Mutating a minibinder against a Marinobacter response regulator

The starting design is a three-helix minibinder set against a two-component system response regulator from Marinobacter.

Target: MDNIQATTPLVLIAEDDPDDRMLIREAFEERCPNCRLRFVQDGEELMAFIGESLSDAQNLSPSVLPDMVLLDLNMPLKDGRESLIELRNIALFEQVPTVVMTTSESDEDKQFCLANGADDYLVKPSSYTKLLDAVESLQPYFLKNTGNH

Starting design: SKDYKKMSVKELGKIFKRLLKKFEANGKKLSKEDKEEISQVYKYLSEKIKKRGGEQEVPYLDNKVKEIMSN

Predicted structure:
Amino acid sequence: MDNIQATTPLVLIAEDDPDDRMLIREAFEERCPNCRLRFVQDGEELMAFIGESLSDAQNLSPSVLPDMVLLDLNMPLKDGRESLIELRNIALFEQVPTVVMTTSESDEDKQFCLANGADDYLVKPSSYTKLLDAVESLQPYFLKNTGNH
Amino acid sequence: SKDYKKMSVKELGKIFKRLLKKFEANGKKLSKEDKEEISQVYKYLSEKIKKRGGEQEVPYLDNKVKEIMSN
Repeated sequence: MDNIQATTPLVLIAEDDPDDRMLIREAFEERCPNCRLRFVQDGEELMAFIGESLSDAQNLSPSVLPDMVLLDLNMPLKDGRESLIELRNIALFEQVPTVVMTTSESDEDKQFCLANGADDYLVKPSSYTKLLDAVESLQPYFLKNTGNH
Repeated sequence: SKDYKKMSVKELGKIFKRLLKKFEANGKKLSKEDKEEISQVYKYLSEKIKKRGGEQEVPYLDNKVKEIMSN
């Protein structure tokens, strides 16, 4: 009987605030210690990472496509709204879950993101305990294991 | 049986990702059947991507299939 093992999940996180990046890293390390995390700080870095992942220069990477994108809306230069639209125009990323996590509680922002292909919309938690709960709620998007969920 | 030609880019992409992950997890090996599957998926996925103007994405598929077929 062949044993098929899951590869290490890769979560691509676009977040410009260094304190939020640190908290997100800690929460993922606690709830998904096996996850690889890649942080980018704005929409331009996000799109550059994706372009590198799709080019010949990245062909030696074990896995170049992320298992989930976690996207903040309020970033400098190219913000998350523009980034969401551009990401959804990349055919190979249609199968990559994209979750928005942002401070905006606006119904307009939520409706925009869901209409433009976001798989979920989360308001940034007000406490670390709630951030841990949010990371747990995201596990179905980036953990594709037989037998555990 | 599967009709890959009728599948969407999203569905074909999911299959491609699954087989690529299987290849990487299984010591860079795929069975003959899985190699046939990823070849069919690659054919239709690349055609659909090109048709919608995504030619810049095709080198990723080319490179991964080339690696898989050489092992």

Binder helix 1 runs past the target's Gln95, Asp67 and Pro62, while helices 2 and 3 meet its Ala91 and Leu92. Structures and binding changes here are computed predictions, not laboratory observations. Mutated residues are always the binder's, and the partners they contact are the target's. The starting design is the first lead.

Problem: Glu57 packs on Ile90, Ala91 and Leu92 and hydrogen-bonds to the backbone there; Tyr60 lies against Leu54, Leu65 and Leu92. What affinity change is expected for E57V+Y60Q?

Solution: A large predicted decrease, with no reliable placement on the target. Valine cannot make those hydrogen bonds and glutamine lacks the ring, so either loss could be responsible.

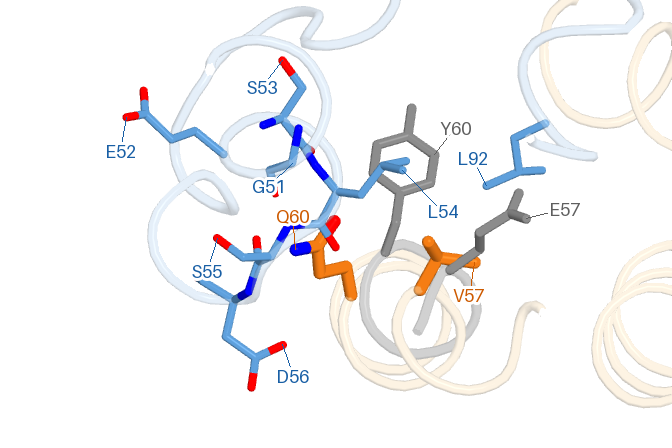
E57V+Y60Q overlaid on the lead's pose near Leu54 and Leu92, with old side chains gray, new ones orange and target residues blue. These views use one predicted model apiece and draw its polar contacts as dashes; the discussion ignores those that don't recur across predictions.

Problem: Lys21 touches Thr7 and forms a salt bridge with Asp67; Lys64 grazes Ser61. Does K21Y+K64L improve predicted binding?

Solution: No, it is roughly neutral. Tyr21 hydrogen-bonds to Asp67 and rests on Lys144, perhaps offsetting the lost salt bridge. Leu64 finds no lasting partner.

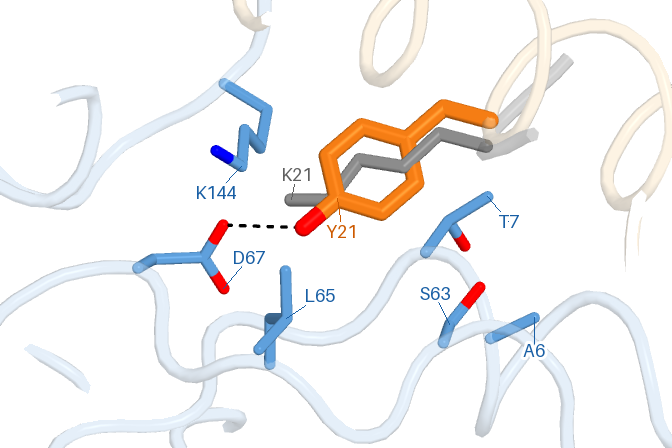
K21Y beside the target's Thr7, Asp67 and Lys144.

Problem: Lys21 still pairs with Asp67, and Leu61 rests on Leu92. Can K21Y+L61F out-bind the current lead?

Solution: No, it is predicted to fall far short, and its pose is uncertain. Since Tyr21 was tolerated before, suspicion falls on Phe61, which may be too bulky beside Leu92.

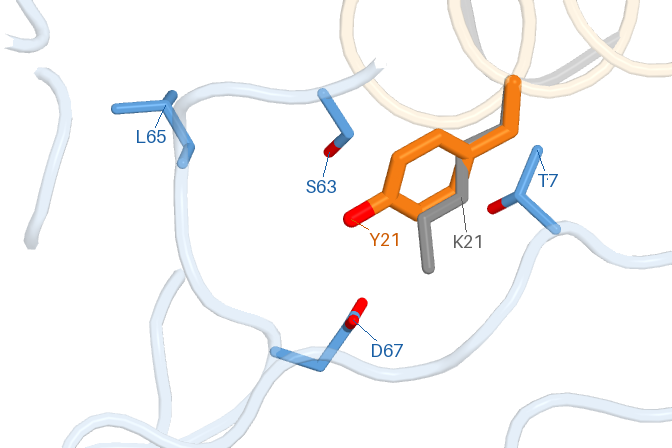
K21Y overlaid on the lead's pose near the target's Thr7 and Asp67.

Problem: Lys14 brushes Gln95, and Ile49 sits against Ala91 and Leu92. Would you keep K14L+I49V or drop it?

Solution: Drop it; predicted binding suffers badly and no dependable pose emerges. Shortening Ile49 may loosen hydrophobic packing, though Leu14 could also contribute.

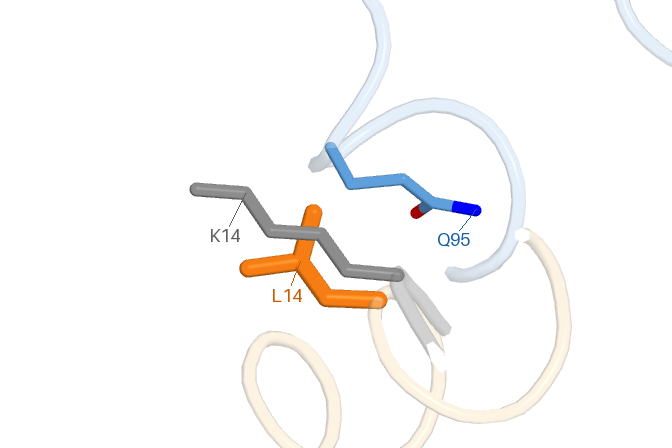
K14L beside the target's Gln95.

Problem: Glu24 leans on Pro62, while Ser39 has no regular partner. Predict the effect of E24L+S39M on complex formation.

Solution: It is predicted to be strongly favored, and this variant becomes the lead. Leu24 packs on Ala6, and the binder's Leu20 and Lys21 gain contact with Val64. A nonpolar side chain probably suits this patch. Met39 stays off the interface, but an indirect contribution is possible.

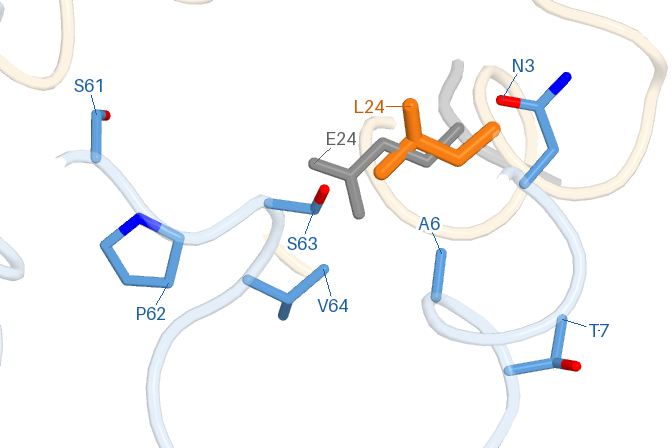
E24L near the target's Ala6, Pro62 and Val64.

Problem: Leu24 now contacts Ala6, and Lys28, in a binder loop, skims Asn3. How is L24W+K28E expected to change affinity?

Solution: A decrease is predicted. Trp24 reaches Ala6 and Val64, and Glu28 touches Met1, but the binder's Lys21 loses Val64. The ring may crowd its neighbor, or glutamate may sit poorly near the target's Asp2.

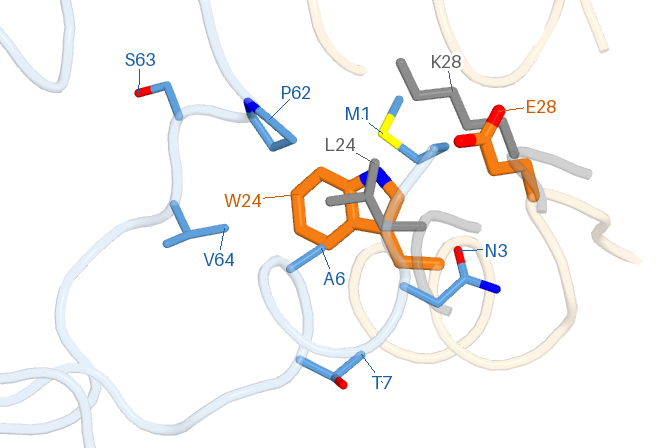
L24W+K28E near the target's Met1, Ala6 and Val64.

Problem: Leu20 packs on Val64, Glu57 grips the Ala91 and Leu92 backbone, and Lys64 hydrogen-bonds to the Pro62 backbone. Does L20N+E57W+K64H help modelled binding?

Solution: No, it makes predicted binding much worse, leaving the pose unresolved. Asparagine removes nonpolar surface and tryptophan probably fits poorly in glutamate's place, but the effects cannot be separated.

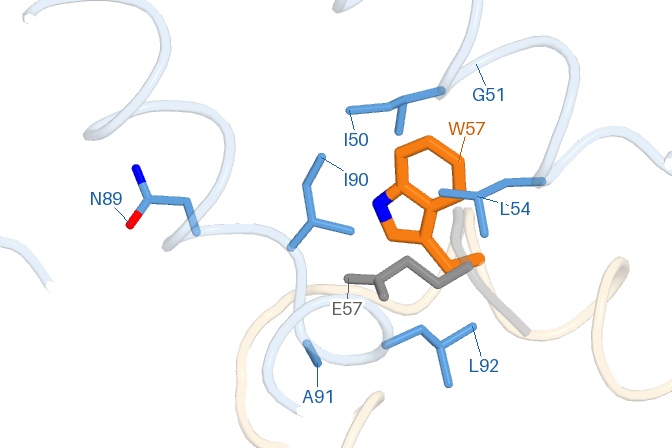
E57W overlaid on the lead's pose near the target's Ile90, Ala91 and Leu92.

Problem: Arg52 touches Ala91 and pairs with Glu94; Glu57 holds the nearby backbone. Can R52F+E57F beat the current lead?

Solution: No, predicted binding is far weaker, without a trustworthy pose. Phenylalanine supplies neither a salt bridge nor side-chain hydrogen bonds, which likely matters here.

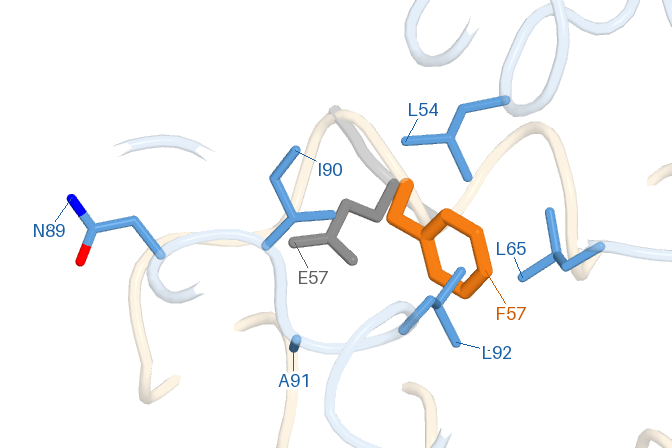
E57F overlaid on the lead's pose near the target's Ala91 and Leu92.

Problem: Lys17 and Lys21 both touch Val64 and pair with Asp67. Lys17 also bonds to the Leu65 and Pro66 backbone, and Lys21 meets Asn145. Would you keep K17Q+K21R?

Solution: Keep it; predicted binding improves, making this the lead. Gln17 packs on Leu65 and bonds to its backbone. Arg21 retains Val64 and Asp67 and adds a hydrogen bond to the Ala6 backbone, despite lying against positive Lys144. The binder's Leu24 and Lys28 gain Asp2, the latter through a salt bridge. One positive partner may be enough for Asp67.

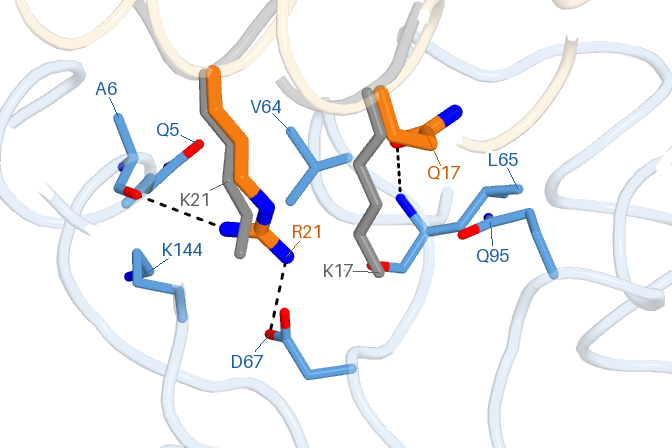
K17Q+K21R near the target's Ala6, Leu65 and Asp67.

Problem: Gln56 grazes Leu54, while Glu57 packs on Leu54 and Ile90 through Leu92 and keeps its backbone bonds. Predict how Q56E+E57H affects complex formation.

Solution: It is predicted to be strongly disfavored. Glu56 has no stable contact, and His57 keeps only Leu54 and Ile90. Losing the backbone bonds plausibly explains part of the drop.

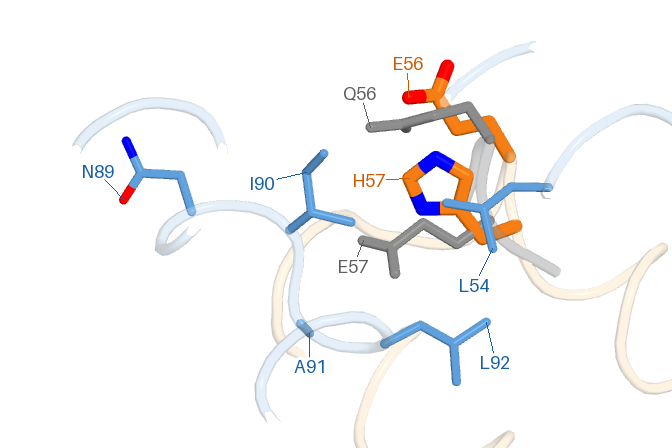
Q56E+E57H near the target's Leu54, Ile90 and Leu92.

Problem: Glu57 holds Ala91 and Leu92, and Lys64 lies on Ser63. What affinity change is expected for E57H+K64A?

Solution: A predicted decrease. Ala64 settles on Pro62, but His57 again lacks the backbone bonds, and the binder's Leu24 and Lys28 leave Asp2. These losses seem to outweigh the new packing.

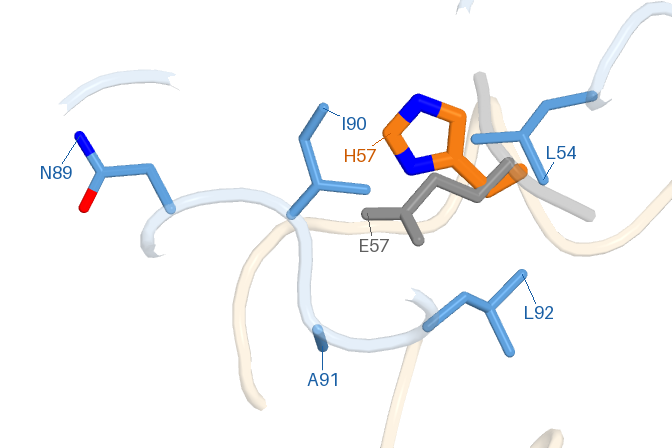
E57H near the target's Leu54, Ile90 and Ala91.

Problem: Gly54 and Glu67 have no consistent partners, while Glu57 bonds to Ala91 and Leu92. Does G54Q+E57H+E67Y improve predicted binding?

Solution: No, it comes out about level. His57 touches only Leu54, but Gln54 hydrogen-bonds to the Asn89 and Ala91 backbone and Tyr67 packs on Pro62. The additions may compensate for the missing glutamate.

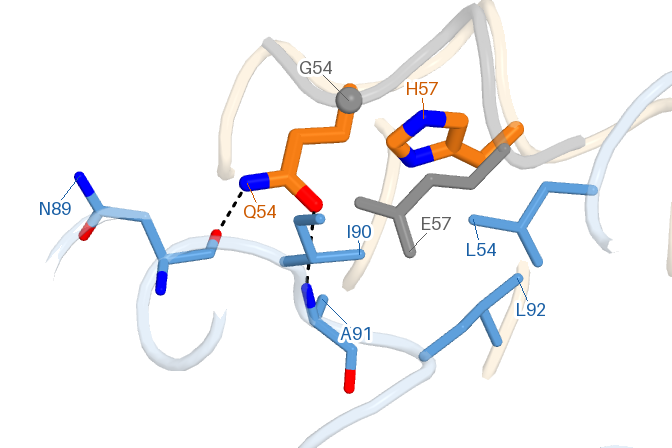
G54Q+E57H near the target's Leu54, Asn89 and Ala91.

Problem: Gly54 and Glu67 remain unengaged, and Lys64 contacts Ser63. Can G54Q+K64A+E67Y out-bind the current lead?

Solution: Yes, it is predicted to, and it takes over as lead. Gln54 bonds to the Asn89 backbone, Tyr67 covers Leu60, Ser61 and Pro62, and Ala64 and the binder's Leu20 also meet Pro62. With Glu57 intact, these contacts probably add to the interface instead of repairing it.

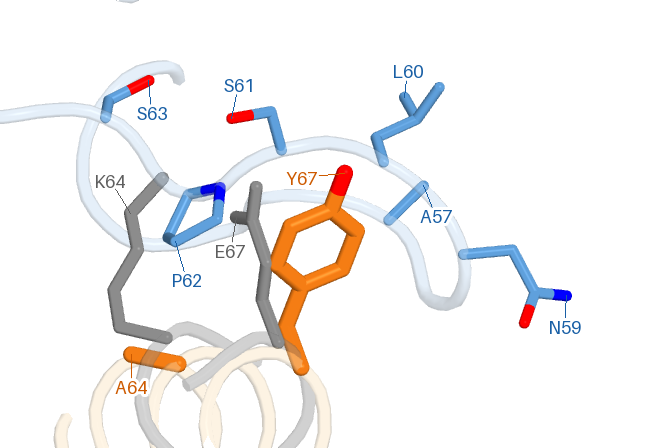
K64A+E67Y beside the target's Leu60, Ser61 and Pro62.

Problem: Gln17 bonds to the Leu65 backbone, Leu24 touches Asp2 and Gln5, and Tyr67 spans Leu60 through Pro62. Keep or drop Q17L+L24P+Y67A?

Solution: Drop it; modelled binding suffers greatly. Leu17 touches Leu65 and Gln95 without the hydrogen bond, Pro24 meets Ala6, and Ala67 keeps only Leu60. The binder's Leu20 and Arg21 lose Val64, possibly because proline distorts helix 1.

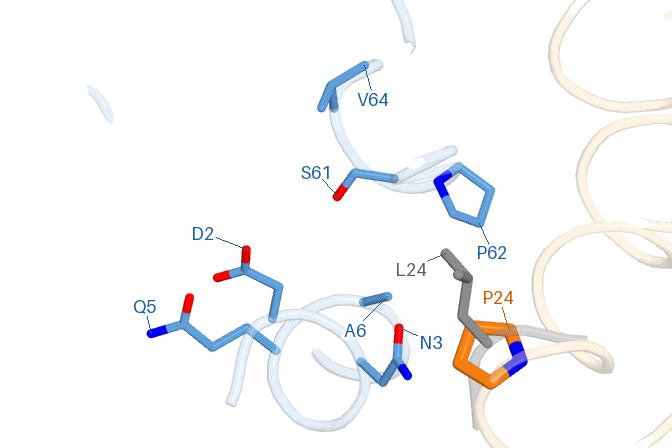
L24P near the target's Asp2, Gln5 and Ala6.

Problem: Gln17 holds Leu65; Arg21 pairs with Asp67 and packs on Ala6, Val64 and Asn145; Ala25 skims Asn3, Ala6 and Thr7. Predict the effect of Q17Y+R21Q+A25L on complex formation.

Solution: The prediction strongly disfavors it. Tyr17 touches Leu65 and Gln95 but forms no backbone bond, while Gln21 and Leu25 hardly reach the target. Losing both the hydrogen bond and the salt bridge likely loosens helix 1.

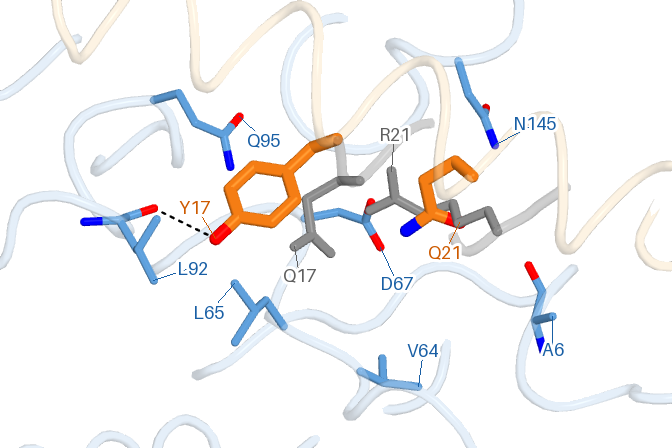
Q17Y+R21Q near the target's Leu65, Asp67 and Gln95.

Problem: Arg52 forms a salt bridge with Glu94, and Tyr67 covers Leu60 through Pro62. What should R52V+Y67R do to affinity?

Solution: A decrease is expected. Val52 loses touch with the target, and Arg67 retains only Pro62. Either the missing charge pair or the reduced packing could account for it.

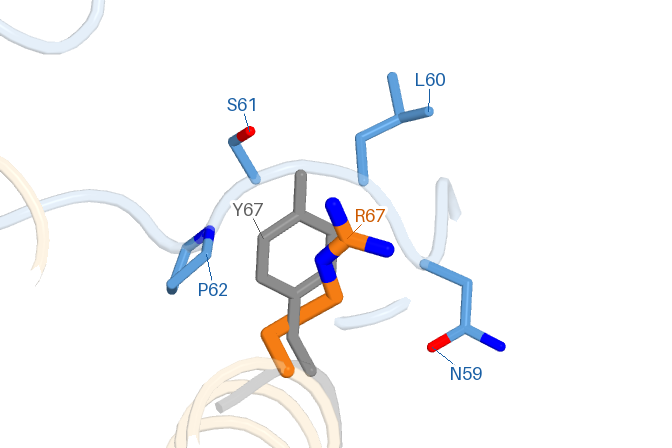
Y67R beside the target's Leu60, Ser61 and Pro62.

Problem: Arg21 pairs with Asp67, Leu24 rests on Asp2 and Gln5, and Glu57 bonds to Ala91 and Leu92. Does R21K+L24E+E57Q improve predicted binding?

Solution: No, it is predicted to be worse. Lys21 keeps the salt bridge and Gln57 the backbone bonds, but Lys21 lacks arginine's Ala6 and Asn145 contacts. Glu24 turns to Ser61, and the binder's Lys28 loses Asp2. The cost may lie mainly in helix 1.

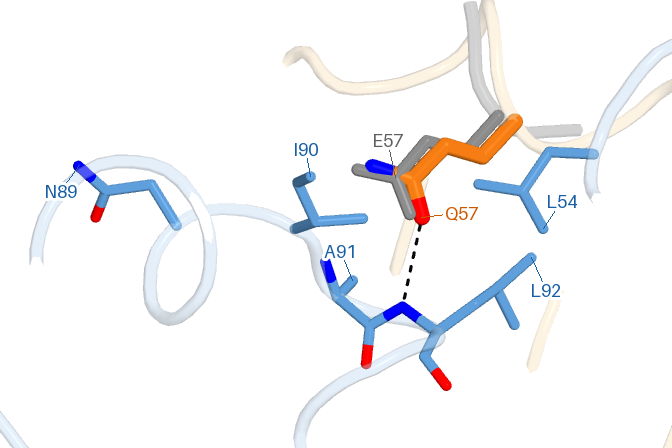
E57Q near the target's Ile90, Ala91 and Leu92.

The best design overall carries K17Q+K21R+E24L+S39M+G54Q+K64A+E67Y. It has a confidently modelled interface and is predicted to bind far better than the start.

Final design: SKDYKKMSVKELGKIFQRLLRKFLANGKKLSKEDKEEIMQVYKYLSEKIKKRGQEQEVPYLDNAVKYIMSN

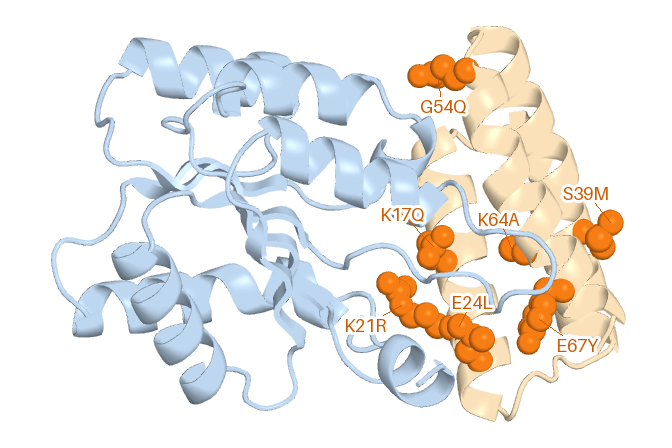
The final complex, with the target pale blue, the binder pale orange and side chains changed from the start as orange spheres.

Around the target's Ala91 and Leu92, the predictions favor the binder's Glu57 for backbone hydrogen bonding, surrounded by nonpolar Ile49, Tyr60 and Leu61. Nearby, the binder's Gln54 reaches the Asn89 backbone and Arg52 pairs with Glu94. On helix 1 they favor glutamine at 17 for the target's Leu65 backbone, arginine at 21 for Asp67, lysine at 28 for Asp2, and leucines at 20 and 24. Against the target's Pro62, small Ala64 and aromatic Tyr67 work together.

The predictions argue against hydrophobic replacements at binder position 57, a ring at 61, proline or glutamate at 24, and giving up polar contacts at 17, 21 and 52. Because every trial combines mutations, these single-position preferences remain inferences.